Researcher: The target is the phage gp6-like head-tail connector protein from Bacillales: MNSDIITDELLEEFKDRMKISHSAEDESLKKLLFESYEELQDMCGEFSLETSVTGKGLVMERSRYVYNDATEFFEANFKTALMRLGFKNYLATRGISDGGEEV

The starting minibinder is: MDEIERIFFRLMRIMGKAIKDFKNKYERHKESGEYFEGIEDYEEILYYFGLMMKDEYFRSKLSEEDREEMERLYNELKELLEEARQ

The predicted pose of the binder on its target:
């Protein structure tokens, strides 16, 4: 499950952002990224890590906050991004956009 | 509970917190004279929130009380943004 959704490519991208150059924490980092993905989908609706640039970015940012023992500050610092993702995910399910007409 | 209702309730909760933080941030920026950093994010949120709020399917999933709270939050953010843009 975790290994299928959290690819090695995503893990390495996250490690690059965190400036982590070793592999000692790889399994725990994958678990962290997966937990962030599940939490964000519960909060904002389902999205694909392959296609949602905003969703992927938020997964990595939540993971960074958790890694640094700052979890309680993530939501406050990313409220507008979380709302944007949630509203856009809903509108996409309804086919509502500048060009949307019917579901 | 319907999945759409769950997403709405989570978004309403975050929106309420965001409006409170907007008010605090705006008051501080008024006092300091600094530009309100990030106001464009709230403007984008207002736009998307407005599209969701006008969706009759979405509205049909909400109680009268929840629709009223949603409209109150929308109008509150709209008024705050209008004031801050001056």
């Amino acid at each position: 499950m975790n290994s299928d959704i959290i690819t090695d490519e995503l893990l390495e991208e996250f490690k690059d952002r965190m400036k982590i150059s070793h592999s000692a924490e790889d399994e725990s980092l994958k678990k962290l990224l997966f937990e962030s993905y599940e939490e964000l989908q519960d909060m904002c609706g389902e999205f694909s890590l392959e296609t949602s640039v905003t969703g992927k970015g938020l997964v990595m940012e939540r993971s960074r906050y958790v890694y640094n023992d700052a979890t309680e500050f993530f939501e406050a610092n990313f409220k507008t991004a979380l709302m944007r993702l949630g509203f856009k995910n809903y509108l996409a399910t309804r086919g509502i956009s500048d060009g949307g007409e019917e579901v | 509970m319907d999945e759409i209702e769950r997403i709405f309730f989570r978004l309403m909760r975050i929106m309420g917190k965001a409006i409170k933080d907007f008010k605090n941030k705006y008051e501080r920026h008024k006092e300091s004279g600094e530009y309100f950093e990030g106001i464009e994010d709230y403007e984008e949120i207002l736009y998307y929130f407005g599209l969701m709020m006008k969706d009759e399917y979405f509205r049909s999933k909400l109680s009268e009380e929840d629709r009223e709270e949603m409209e109150r939050l929308y109008n509150e953010l709209k008024e705050l943004l209008e004031e801050a843009r001056q």

Modeller: Everything said here about structures and binding comes from computational prediction, not measurement.

Researcher: Does Y to M at binder position 48 weaken binding?

Modeller: Yes, predicted binding falls sharply. Y48, on the binder's second helix, lies against the target's F87, K88 and L91. Methionine meets the target's M83 and R84 instead, and the binder's R10 loses its salt bridge to target D42. The broad ring probably helps seat the binder. The starting sequence remains the working design.

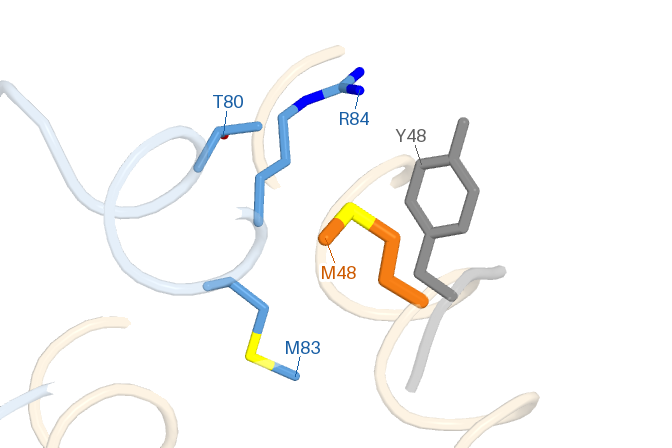
Y to M at position 48 near target T80, M83 and R84, with the old binder laid onto the new pose; old side chains are gray, new ones orange and target residues blue. The close-ups each come from a single predicted structure, whose polar contacts are dashed; some don't hold up in repeat predictions, and the text doesn't count them.

Researcher: True or false: a mutant with M to F at position 15, D to T at 41 and D to Y at 55 binds less tightly than the working design.

Modeller: True, far less tightly by prediction, with no reliable placement. Originally, M15 touches the target's M83 and F87, while D41 and D55 pair with target R84 and R94. Losing those acids may hurt, but the mutations cannot be judged separately.

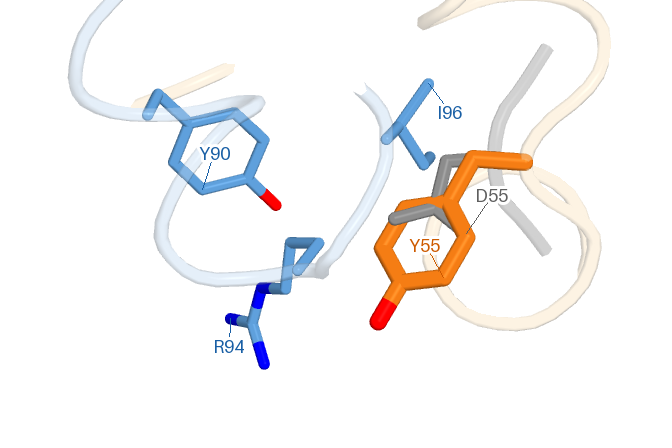
D to Y at position 55, with target Y90, R94 and I96.

Researcher: Will the target be bound less tightly after D to P at 21, D to K at 41 and I to Q at 45?

Modeller: Yes, much less, judging by a prediction that leaves the docking uncertain. Proline disrupts helices and removes D21's salt bridge to target K79. Lysine puts a positive charge by target R84, and glutamine makes a position facing target M83 and F87 polar. Any of these could contribute.

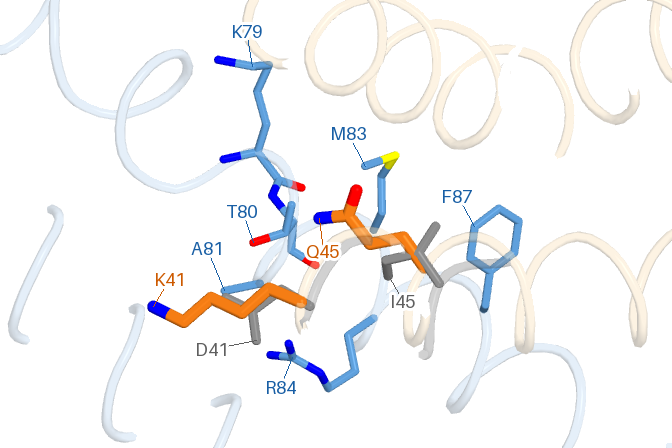
I to Q at 45 and D to K at 41, laid onto the earlier pose, with target K79, T80, M83, R84 and F87.

Researcher: Does F to V at position 49 weaken binding?

Modeller: Yes, the predicted loss is large, and no dependable complex emerges. F49, on the second helix, rests against the target's F87. Valine is also hydrophobic, but probably too short to fill that space.

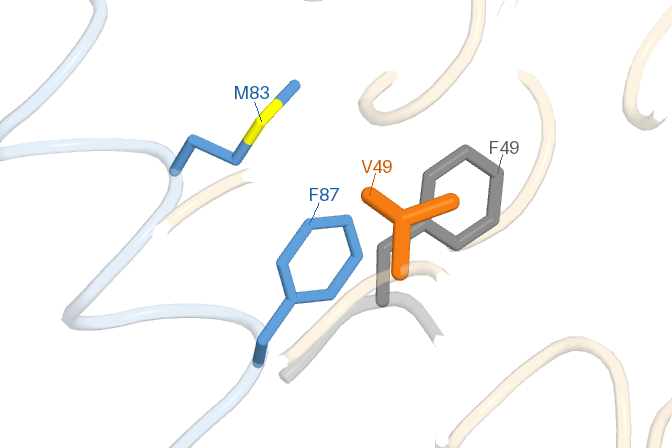
F to V at position 49, with target M83 and F87.

Researcher: True or false: L to I at 11, D to E at 21 and I to E at 45 together loosen binding.

Modeller: True, predicted binding is far weaker and the binder's position unresolved. L11 normally meets the target's G86 and F87. Position 21 stays acidic beside target K79, but position 45 gains a charge beside nonpolar target M83 and F87. That could be costly, though this mutant cannot single it out.

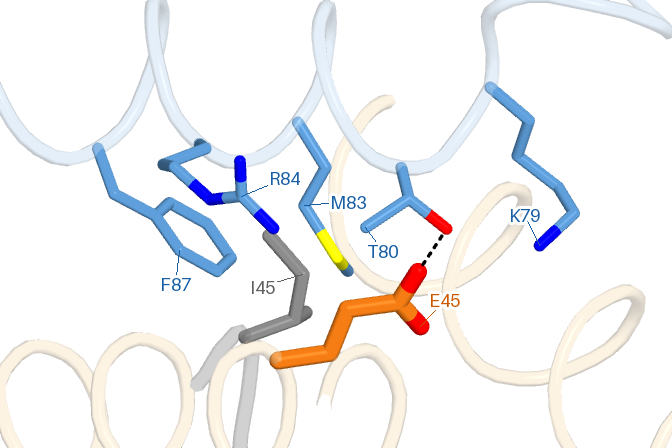
I to E at position 45, with target T80, M83, R84 and F87.

Researcher: Will the target be bound less tightly after L to I at 11 alone?

Modeller: Yes, far less tightly in the model. This first-helix residue trades the target's G86 and F87 for M83, the binder shifts, and its M15 loses hold of target M83 and F87. Isoleucine branches closer to the backbone than leucine, which may fit poorly against the flat surface a glycine offers.

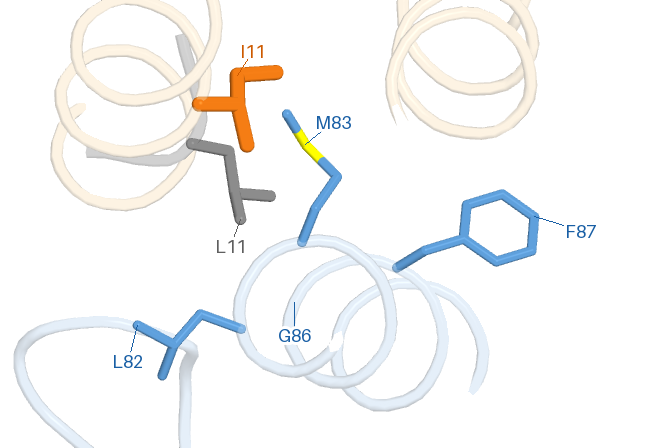
L to I at position 11, with target L82, M83, G86 and F87.

Researcher: Does Y to F at position 57 weaken binding?

Modeller: No, predicted binding looks unaffected. Either ring, on the third helix, lies against the target's R94, so the hydroxyl seems dispensable. The binder's I45 loses touch with target T80 at no evident cost. The working design keeps Y57.

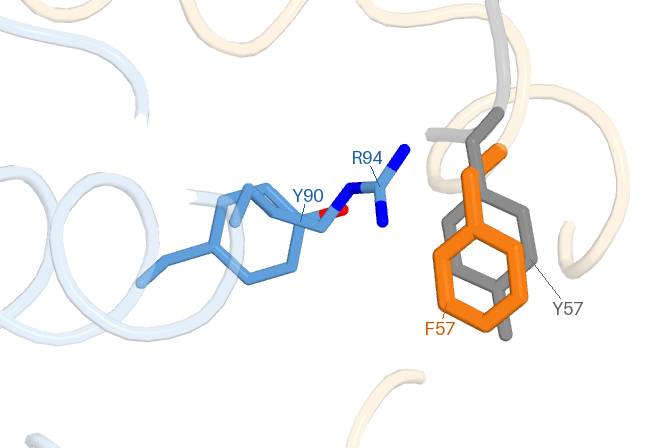
Y to F at position 57, with target Y90 and R94.

Researcher: True or false: a mutant with D to N at 41, E to I at 44 and L to T at 51 binds less tightly.

Modeller: True, the prediction is much poorer and offers no trustworthy arrangement. D41 and E44 both form salt bridges with the target's R84, which neutral replacements cannot do. Threonine also offers target L91 less hydrophobic surface than L51 does. Their shares in the loss are unknown.

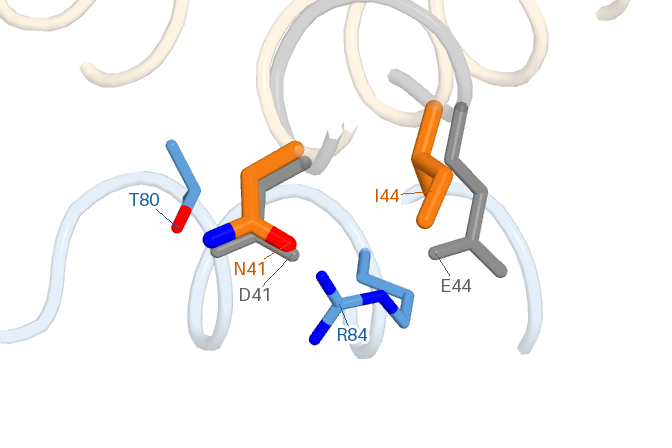
E to I at 44 and D to N at 41, laid onto the earlier pose, with target T80 and R84.

Researcher: Will the target be bound less tightly after I to K at 7, E to A at 44 and L to I at 51?

Modeller: Yes, a steep drop is predicted, without a convincing docking. I7 has no steady target contact to lose, so contacts say little about the lysine. Alanine removes a salt bridge to target R84, and isoleucine reshapes the side chain facing target L91, but neither is tested alone.

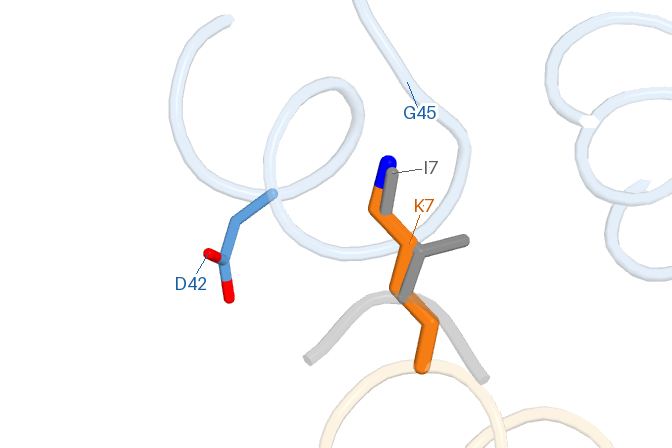
I to K at position 7, with target D42 and G45.

Researcher: Do I to R at 14, D to H at 41 and D to M at 55 weaken binding?

Modeller: Yes, greatly, according to a prediction that cannot settle where the binder sits. I14 touches the target's K79 and M83, where arginine might be repelled or crowded. The acids that pair with target R84 and R94 also disappear, so there are several possible causes.

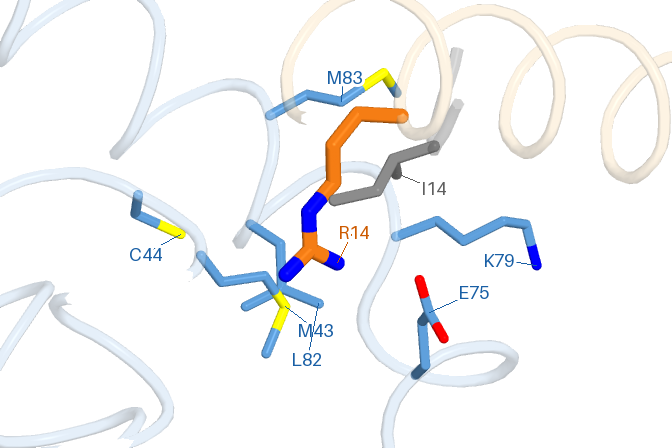
I to R at position 14, laid onto the earlier pose, with target M43, E75, K79, L82 and M83.

Researcher: True or false: the mutant with Y to D at 57 binds less tightly.

Modeller: True, modelled binding is far weaker, with no credible placement. An acid might seem a natural partner for the target's R94. Yet phenylalanine is tolerated here and aspartate is not, suggesting that a broad ring against the arginine matters more than an opposite charge.

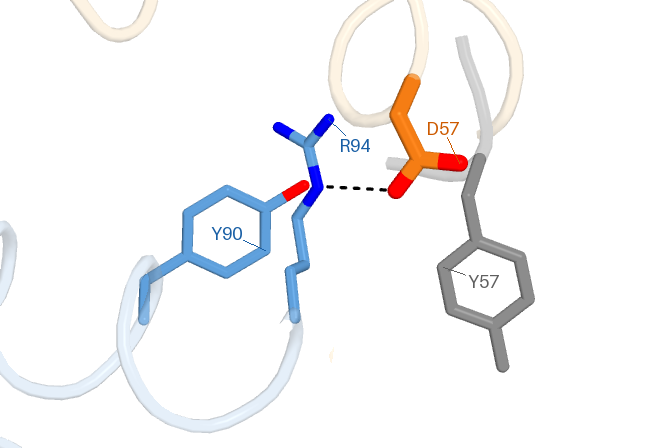
Y to D at position 57, with target Y90 and R94.

Researcher: Will the target be bound less tightly after D to S at 21, I to L at 45 and D to W at 55?

Modeller: Yes, much less by prediction, and the docking is again doubtful. Serine gives up the salt bridge to target K79, and leucine alters the shape facing target M83 and F87. Tryptophan replaces a small loop residue that hydrogen-bonds to target Y90 and pairs with R94. The effects cannot be disentangled.

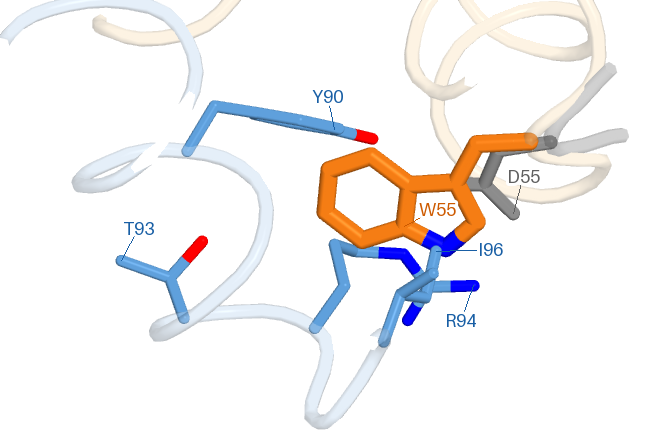
D to W at position 55, laid onto the earlier pose, with target Y90, T93, R94 and I96.

Researcher: Does F to M at position 49 weaken binding?

Modeller: Yes, predicted binding is weaker, though less drastically than with valine. Methionine still reaches the target's F87, and the binder's D55 adds contact with target R94. Length apparently preserves some of the fit, while a ring provides more. The working design is still the starting sequence.

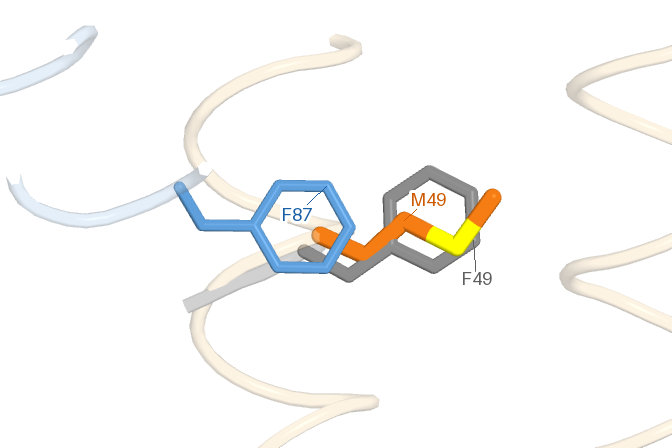
F to M at position 49, with target F87.

Researcher: True or false: the mutant with F to L at 58 binds less tightly.

Modeller: False; it is predicted to bind more tightly. Both side chains touch the target's Y90 from the third helix. The binder's I4 now also reaches target T93 and R94, while E44 loses some contact with target R84. The smaller leucine may let the first helix settle closer. This becomes the working design.

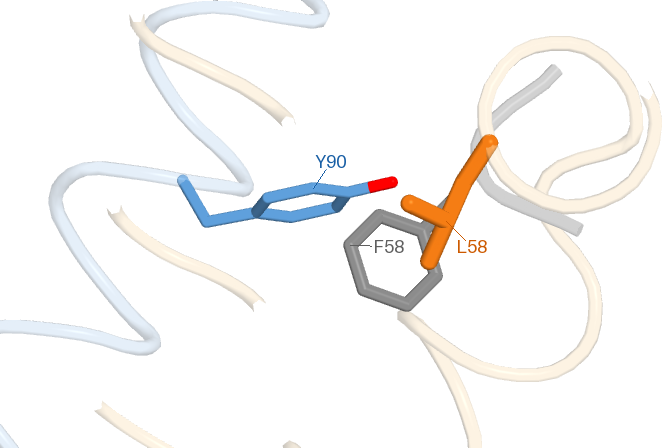
F to L at position 58, with target Y90.

Researcher: Will the target be bound less tightly after E to K at 3, I to L at 7 and R to Q at 10?

Modeller: No, it is predicted to be bound much more tightly. On the first helix, E3 hydrogen-bonds to the backbone of target E46 but sits near its like charge; K3 forms a salt bridge with it instead. L7 keeps the contacts with target G45 and Y90 that I7 has in the working design, and adds C44. Q10 swaps a salt bridge with target D42 for a hydrogen bond and still touches M43. Relieving the repulsion plausibly helps, but the credit belongs to the group. All three join L58 in the working design.

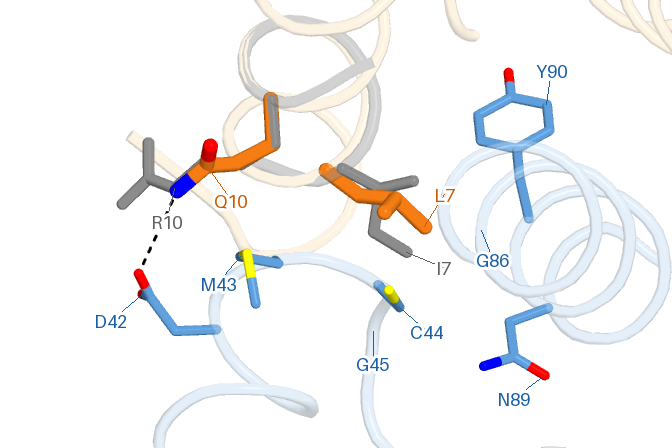
I to L at 7 and R to Q at 10, with target D42, M43, C44, G45 and Y90.

Researcher: Does L to R at position 51 weaken binding?

Modeller: Yes, in the prediction it does. L51 lies against the target's L91 and D98. Arginine still touches L91 and hydrogen-bonds to the backbone of target S97 and D98, while the binder's D41 loses contact with target T80. Those new bonds may not repay the cost of partly burying a charge. L51 stays.

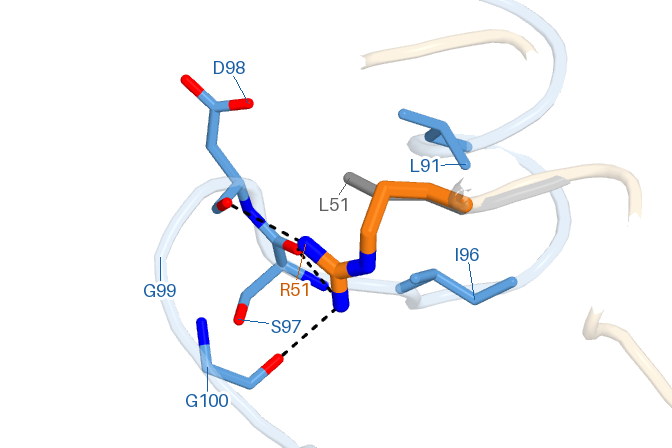
L to R at position 51, with target L91, S97 and D98.

Researcher: Which design comes out best overall?

Modeller: The one carrying K3, L7, Q10 and L58, predicted to bind far better than the start, with a confidently modelled interface: MDKIERLFFQLMRIMGKAIKDFKNKYERHKESGEYFEGIEDYEEILYYFGLMMKDEYLRSKLSEEDREEMERLYNELKELLEEARQ

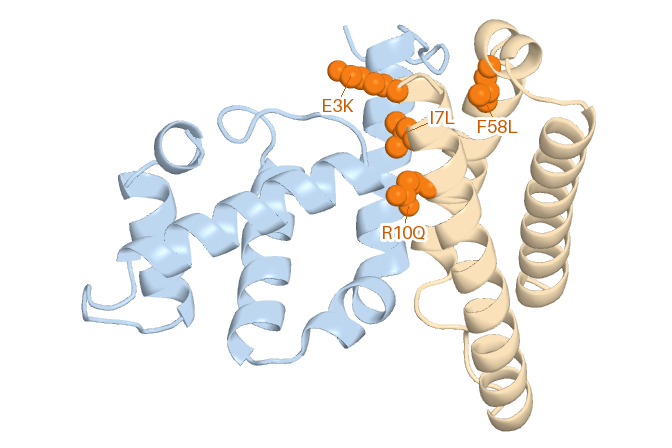
The whole final complex, with the target pale blue, the binder pale orange and side chains that differ from the start as orange spheres.

Researcher: What does this target want from a binder?

Modeller: The predictions favor close hydrophobic cover of the target's M83, G86, F87, Y90 and L91, supplied by binder L11, I14, M15, I45, Y48, F49, L51, M52 and L58. Single mutations support rings at 48, 49 and 57, and leucine at 11, 51 and 58.

Around that patch, they favor complementary charges: binder D21 by target K79, D41 and E44 by R84, D55 by R94, and K3 by E46, accompanied by L7 and Q10. Those positions are only ever changed in groups, so their individual importance is less certain.

The predictions argue against shrinking the side chains beside target F87, branching near the backbone at binder position 11, and putting aspartate at 57 or arginine at 51, even where a polar partner is within reach.